Substitutions in a minibinder against a HindI-like C-terminal domain

The target is a bacterial protein containing a type I restriction enzyme HindI endonuclease subunit-like C-terminal domain: MSSRGAAFRASFNASAYQRGEKLGLTEEEAAFYDALGTNDSAVQALGDENLRFIAQELTRAIRENVTIDWTEREAVRARLRVMVKRILRKYGYPPDKQEAATRTVLEQAEVLCAEWAE

The starting design is a 69-residue minibinder: SRRRRVRRLIRKYYRLMARVRRWAGRRIREIRRNSSGPEAERAVASYAFLASRLLRYLYRKLMRKLAKL

The site is mostly helical and rich in acidic residues, including target E27, D34, E107 and E115. Among them lie the aromatic F12 and Y17 and the small or aliphatic A35, T38, V111 and L112. The binder, rich in arginine and lysine, lays two helices across this surface. All structures and binding effects described here come from a prediction model, and none from a laboratory measurement.

Each step is compared with the current lead, initially the starting design. Substitutions are always in the binder.

1. What does F49H do in helix 2, where the phenylalanine rests against target F12, Y17 and D34? Computed binding goes down. The histidine keeps no consistent contact, probably because its smaller, more polar ring covers this patch less well.

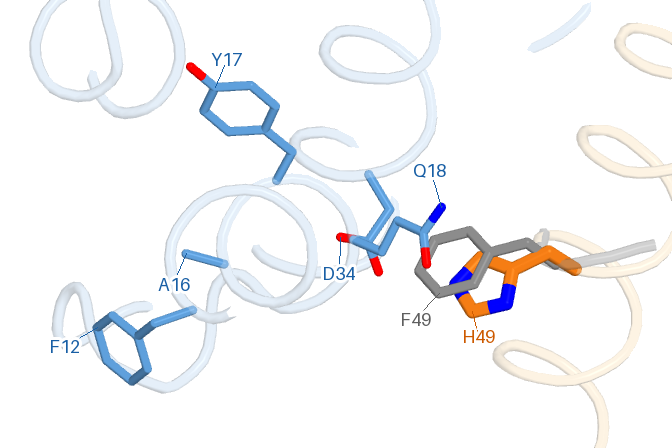
F49H beside target F12, Y17 and D34, with the old side chain gray, the new one orange and target residues blue. Only one of the repeated predictions is pictured each time, with dashes for its possible hydrogen bonds; a bond that most other predictions lack is treated as absent in the text.

2. How does V20I fare in helix 1, where the valine meets target V111? It ranks worse. Isoleucine touches the same residue, so the contacts do not explain the drop, though the extra methyl group may be awkward to fit.

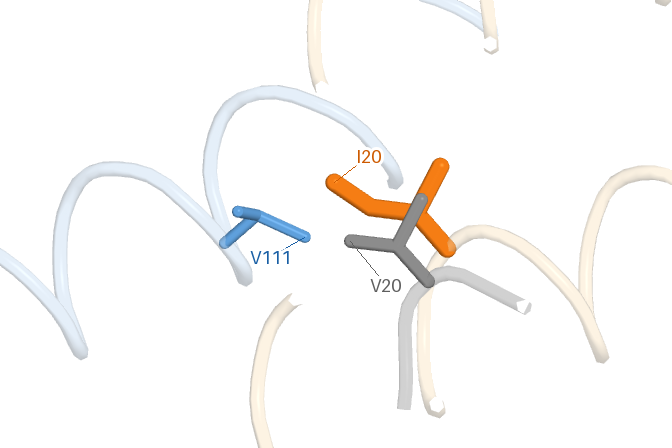
V20I and target V111.

3. What follows from L16K, at a helix 1 leucine lying against target E115? Computed binding falls sharply, and the model cannot place the binder reliably. Lysine might seem a natural partner for glutamate, but this position probably needs a nonpolar side chain against the hydrocarbon part of E115.

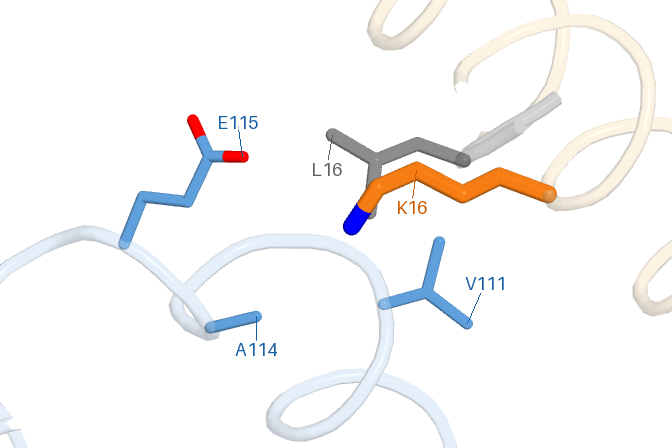
L16K with target V111, A114 and E115.

4. What about Y47F, at a helix 2 tyrosine that only grazes target R103 and T104? The design ranks better and becomes the current lead. F47 settles against T104, and binder R27 gains a hydrogen bond to that threonine. Removing the hydroxyl likely lets the ring sit closer without burying a polar group.

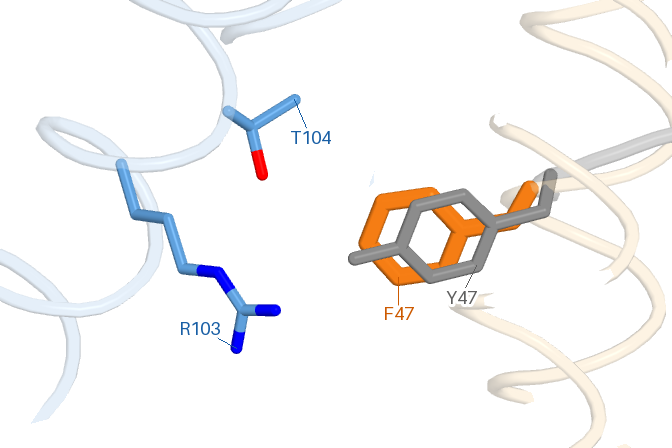
Y47F near target R103 and T104.

5. Does A43N matter, at a helix 2 alanine with no lasting target contact? Computed binding is essentially unchanged. The asparagine finds no partner either, and the current lead stays.

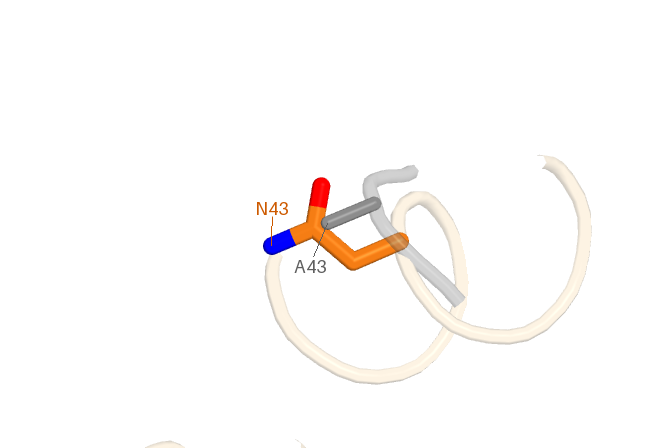
A43N, with no target residue close enough to draw.

6. How does L50M compare in helix 2, where the leucine touches target D34, A35 and Q108? It ranks worse. Methionine keeps D34 and A35 and reaches T38 and T104, but leaves Q108. Binder W23 loses its hydrogen bond to target E107, and binder R19 approaches the like-charged target R73. These shifts may outweigh the longer reach in this setting.

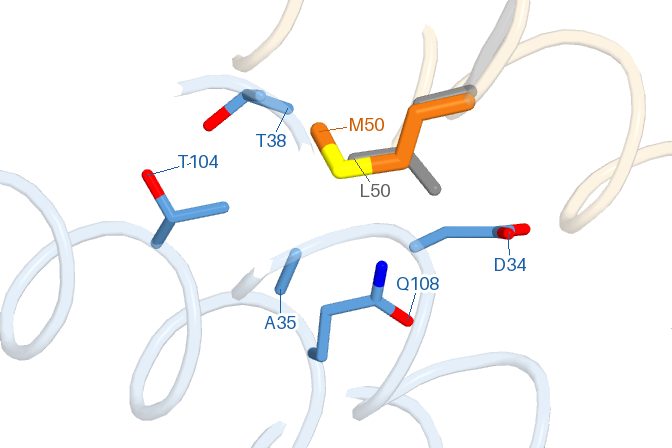
L50M with target D34, A35, T38, T104 and Q108, the old binder laid onto the new pose.

7. What is the effect of L54V, at a helix 2 leucine in contact with target Q108? Computed binding goes down. Valine still meets Q108, and binder R56 gains a hydrogen bond to target Y17, so the contacts offer no clear cause. A shorter, beta-branched side chain may fill the space less well and suit the helix less.

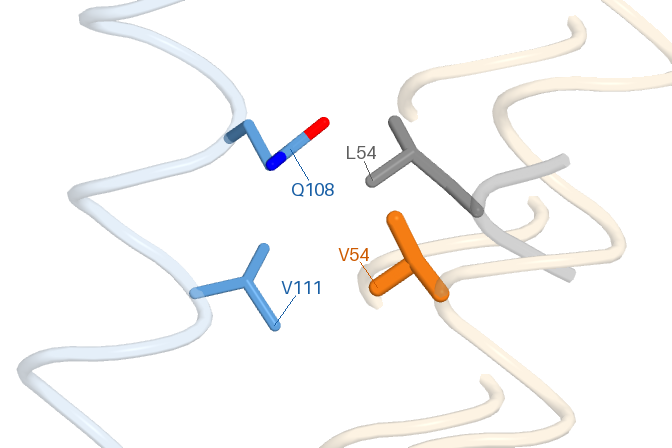
L54V near target Q108 and V111.

8. What happens when A43N, F49H and L50M come together? In the current lead, A43 is free, F49 touches target A16, and L50 meets target D34, A35 and Q108. The combination ranks worse. N43 and H49 only brush the target, M50 again trades Q108 for T38 and T104, and binder W23 again loses its hydrogen bond. The result echoes steps 1 and 6.

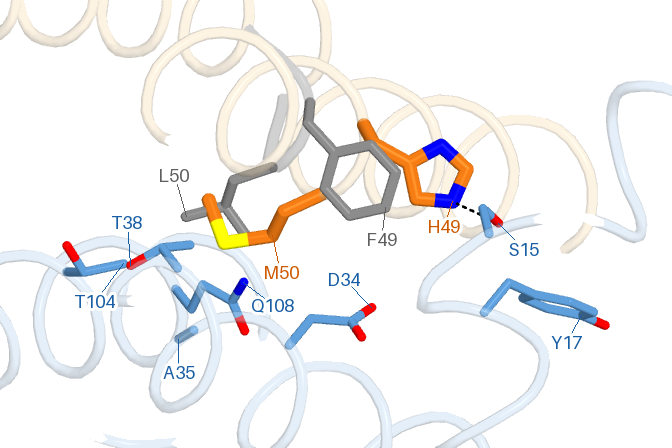
L50M and F49H with target Y17, D34, A35, T38, T104 and Q108.

9. How do W23N and R27N play out in helix 1? W23 leans on target E107 and hydrogen-bonds to it, while R27 forms a salt bridge with E107, bonds to T104 and lies against the like-charged R103. Computed binding goes up, and both substitutions enter the current lead. N23 touches E107, N27 hydrogen-bonds to it, and binder R26 takes over the salt bridge, although binder R64 loses its own with target E27. Less bulk and less repulsion from R103 may both help, but their shares cannot be separated.

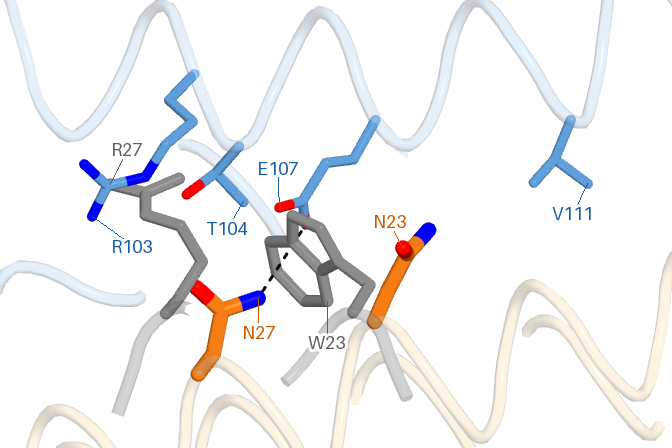
R27N and W23N with target R103, T104, E107 and V111.

10. What comes of F47L, R53F and L54Q in helix 2? F47 covers target T38 and T104, R53 touches Y17 and forms a salt bridge with D34, and L54 now meets V111. The variant ranks far worse, with no dependable bound arrangement. Removing a charge pair while altering the nonpolar contacts on either side is a plausible cause, though no single substitution can be blamed.

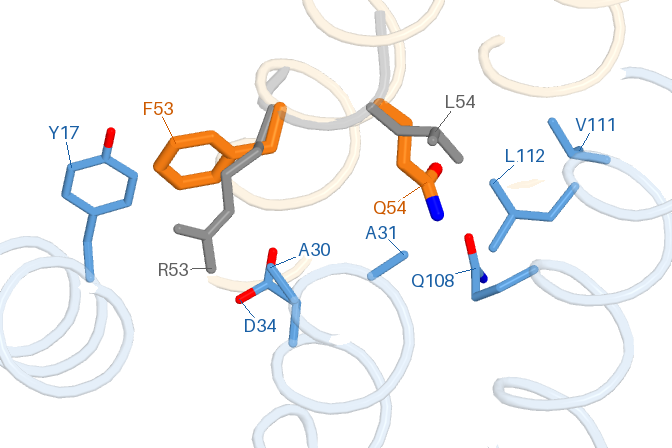
R53F and L54Q with target Y17, D34, Q108 and V111, the variant laid onto the earlier design's pose.

11. How does the set A43N, S46A and L50M do? A43 skims target T38, S46 rests on it, and L50 touches D34, A35 and Q108. Computed binding goes up, and all three are carried forward. N43 hydrogen-bonds to the backbone of target D40, A46 stays on T38, and M50 adds T38 and T104 while keeping Q108. Unlike steps 6 and 8, this design has alanine at 46 and asparagines at 23 and 27, so the value of methionine may depend on its surroundings. The gain belongs to the set as a whole.

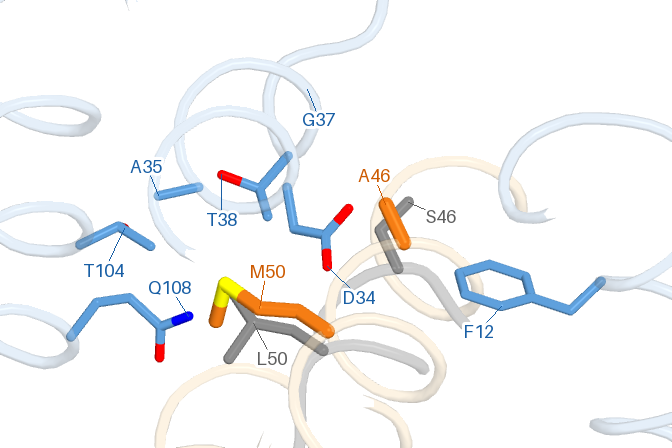
L50M and S46A with target D34, A35, T38, T104 and Q108.

12. What do A45W, A48L and M50Q bring to helix 2? A45 lightly touches target F8, S11 and F12, A48 has no partner, and M50 spans D34, A35, T38, T104 and Q108. Computed binding drops steeply. W45 meets target R9, L48 touches nothing consistently, and Q50 hydrogen-bonds to Q108 but gives up T38 and T104. A polar group at 50 or the bulk at 45 could be responsible.

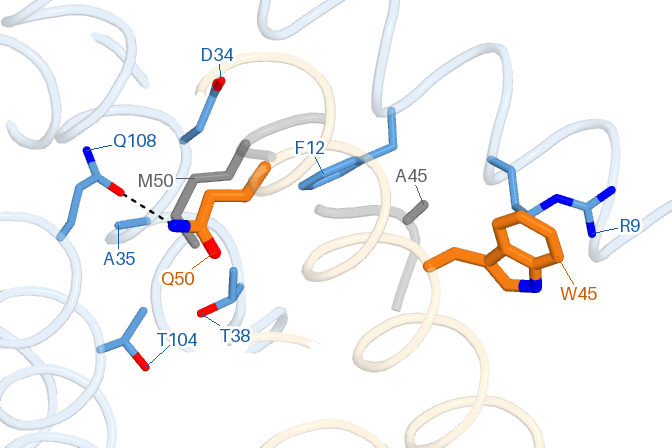
M50Q and A45W with target R9, F12, D34, A35, T38, T104 and Q108.

13. Where do N23E, E39R and Y57D take the design? N23 touches target E107, and E39 sits against the like-charged D40. Y57 lies on target E27, L112 and E115 and hydrogen-bonds to E115. The result ranks far worse, and its placement becomes uncertain. New acids at 23 and 57 would face glutamates, and the tyrosine ring is gone, which probably overwhelms any benefit of arginine near D40.

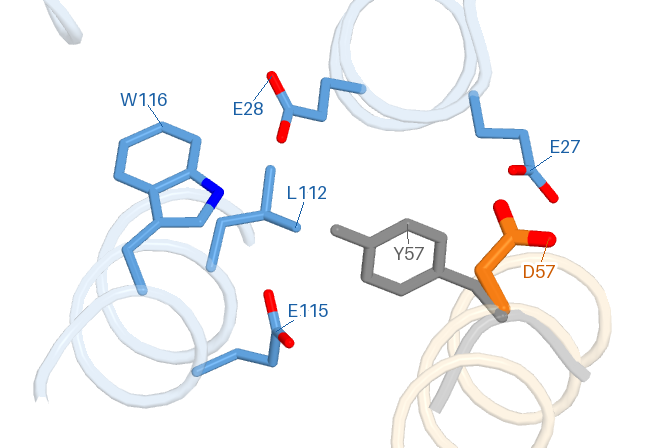
Y57D with target E27, E28, L112 and E115, the variant laid onto the earlier design's pose.

14. What is the result of pairing R32E with F49H? R32 in helix 1 has no target partner, while F49 now contacts target F8, Y17 and D34. The ranking hardly moves, so the current lead stays. E32 remains free, and H49 only brushes D34. The ring's contacts may matter less here than in step 1, unless R32E offsets their loss.

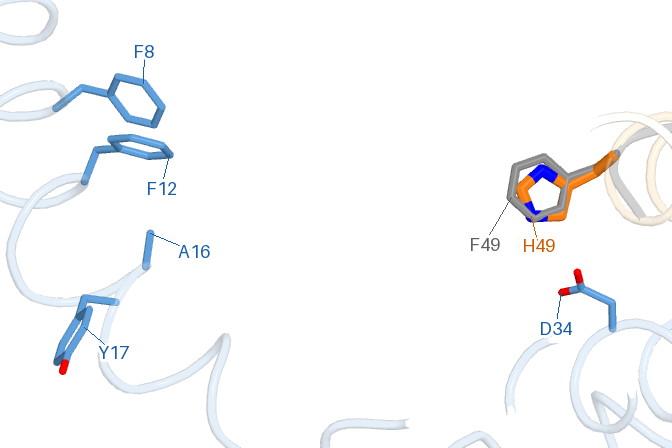
F49H with target F8, F12, Y17 and D34.

15. What does R26L do in helix 1, where the arginine forms a salt bridge with target E107? Computed binding holds about level, and the substitution is not kept. Leucine makes no lasting contact. The bridge seems to add little, perhaps because binder N23 and N27 already engage E107.

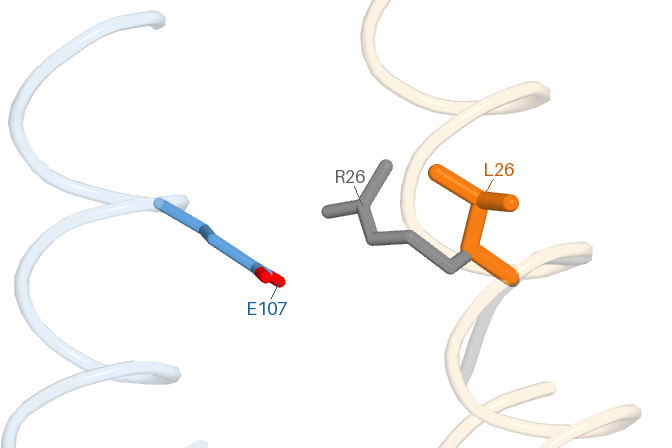
R26L and target E107.

16. How do S52A and K61E fare in helix 2, where S52 is free and K61 lies against target E115? They rank about the same as the current lead, which stays. A52 has no partner, and E61 still touches E115 despite the matching charge. Binder K65 forms a new salt bridge with E115 and may compensate.

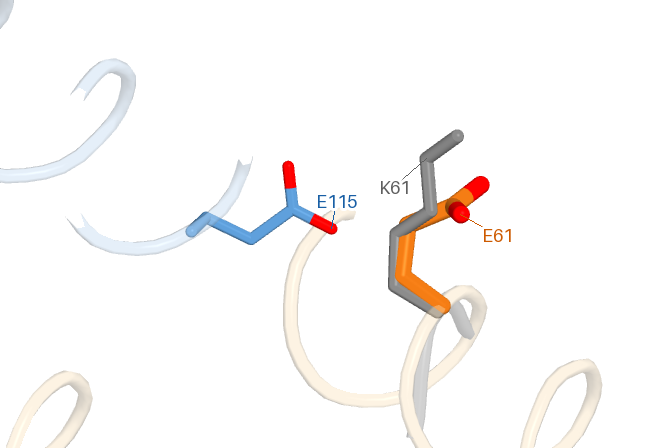
K61E and target E115.

17. What follows from A48I and L58N in helix 2, where A48 makes no contact and L58 covers target V111 and E115? Computed binding goes down heavily, and no trustworthy complex emerges. Losing the leucine's nonpolar cover is the likelier cause, although A48I is not tested alone.

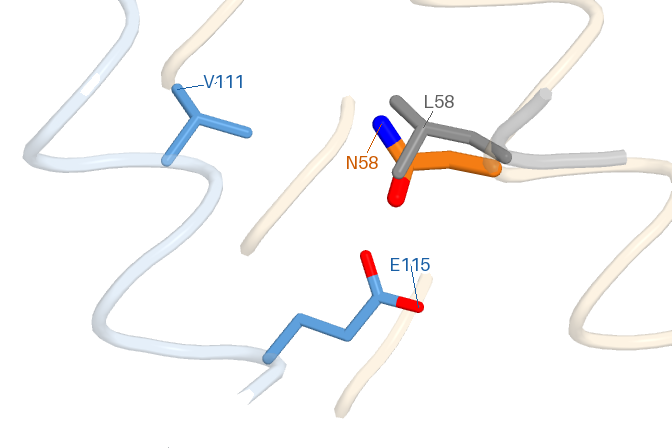
L58N with target V111 and E115.

18. What about N23K, A48Q and F49H? N23 touches target E107, A48 is free, and F49 meets target F8, Y17 and D34. The ranking is little changed, and none is adopted. K23 lies against E107, hydrogen-bonds to its backbone and forms a salt bridge with target E110, while binder R26 loses its bridge to E107. Q48 stays free, and H49 just skims D34. Gains and losses may cancel.

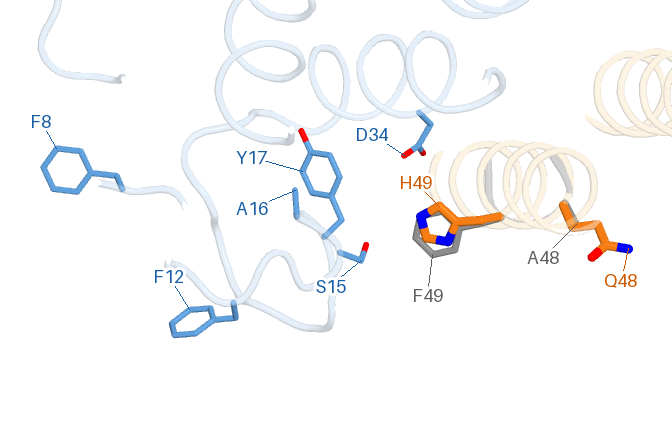
F49H and A48Q with target F8, F12, Y17 and D34.

The best design overall comes from step 11 and carries W23N, R27N, A43N, S46A, Y47F and L50M. It ranks far better than the start, and its interface is predicted with confidence.

Its sequence is: SRRRRVRRLIRKYYRLMARVRRNAGRNIREIRRNSSGPEAERNVAAFAFMASRLLRYLYRKLMRKLAKL

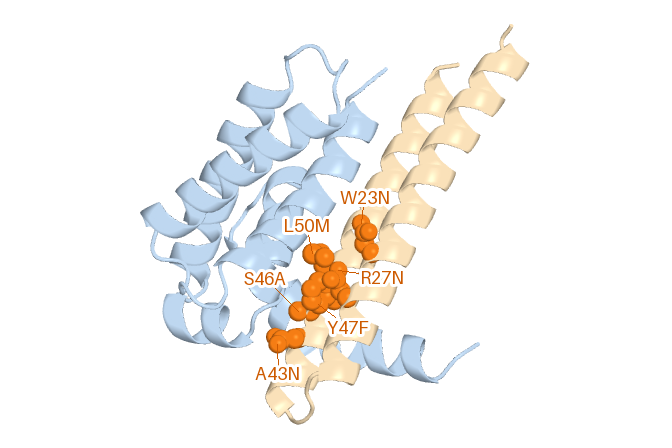
The whole final complex, with the target pale blue, the binder pale orange and the side chains that differ from the start as orange spheres.

Although this target is acidic, the predictions favor nonpolar cover over V111 and the hydrocarbon part of E115. Binder L16, V20, L54 and L58 supply it, and even the conservative V20I and L54V rank worse. Y57 adds a ring against target L112 and a hydrogen bond to E115. Around target A35, T38 and T104, the favored arrangement is phenylalanine at 47 and methionine at 50, the latter only in a design that also has N43 and A46. F49 is preferred early on but appears more replaceable later.

Polar residues suit the surrounding positions. The predictions favor the asparagine pair at 23 and 27 beside target E107, and the best design has N43 bonding to the backbone of D40 and R53 pairing with E21 and D34. Charges at binder 26 and 61 seem negotiable.

The predictions argue against lysine at 16 and, from combined substitutions only, against polar replacements at 50, 54 and 58, acids at 23 and 57, and a large ring at 45. An opposite charge is no assured gain on this surface when it takes the place of a well-fitted nonpolar side chain.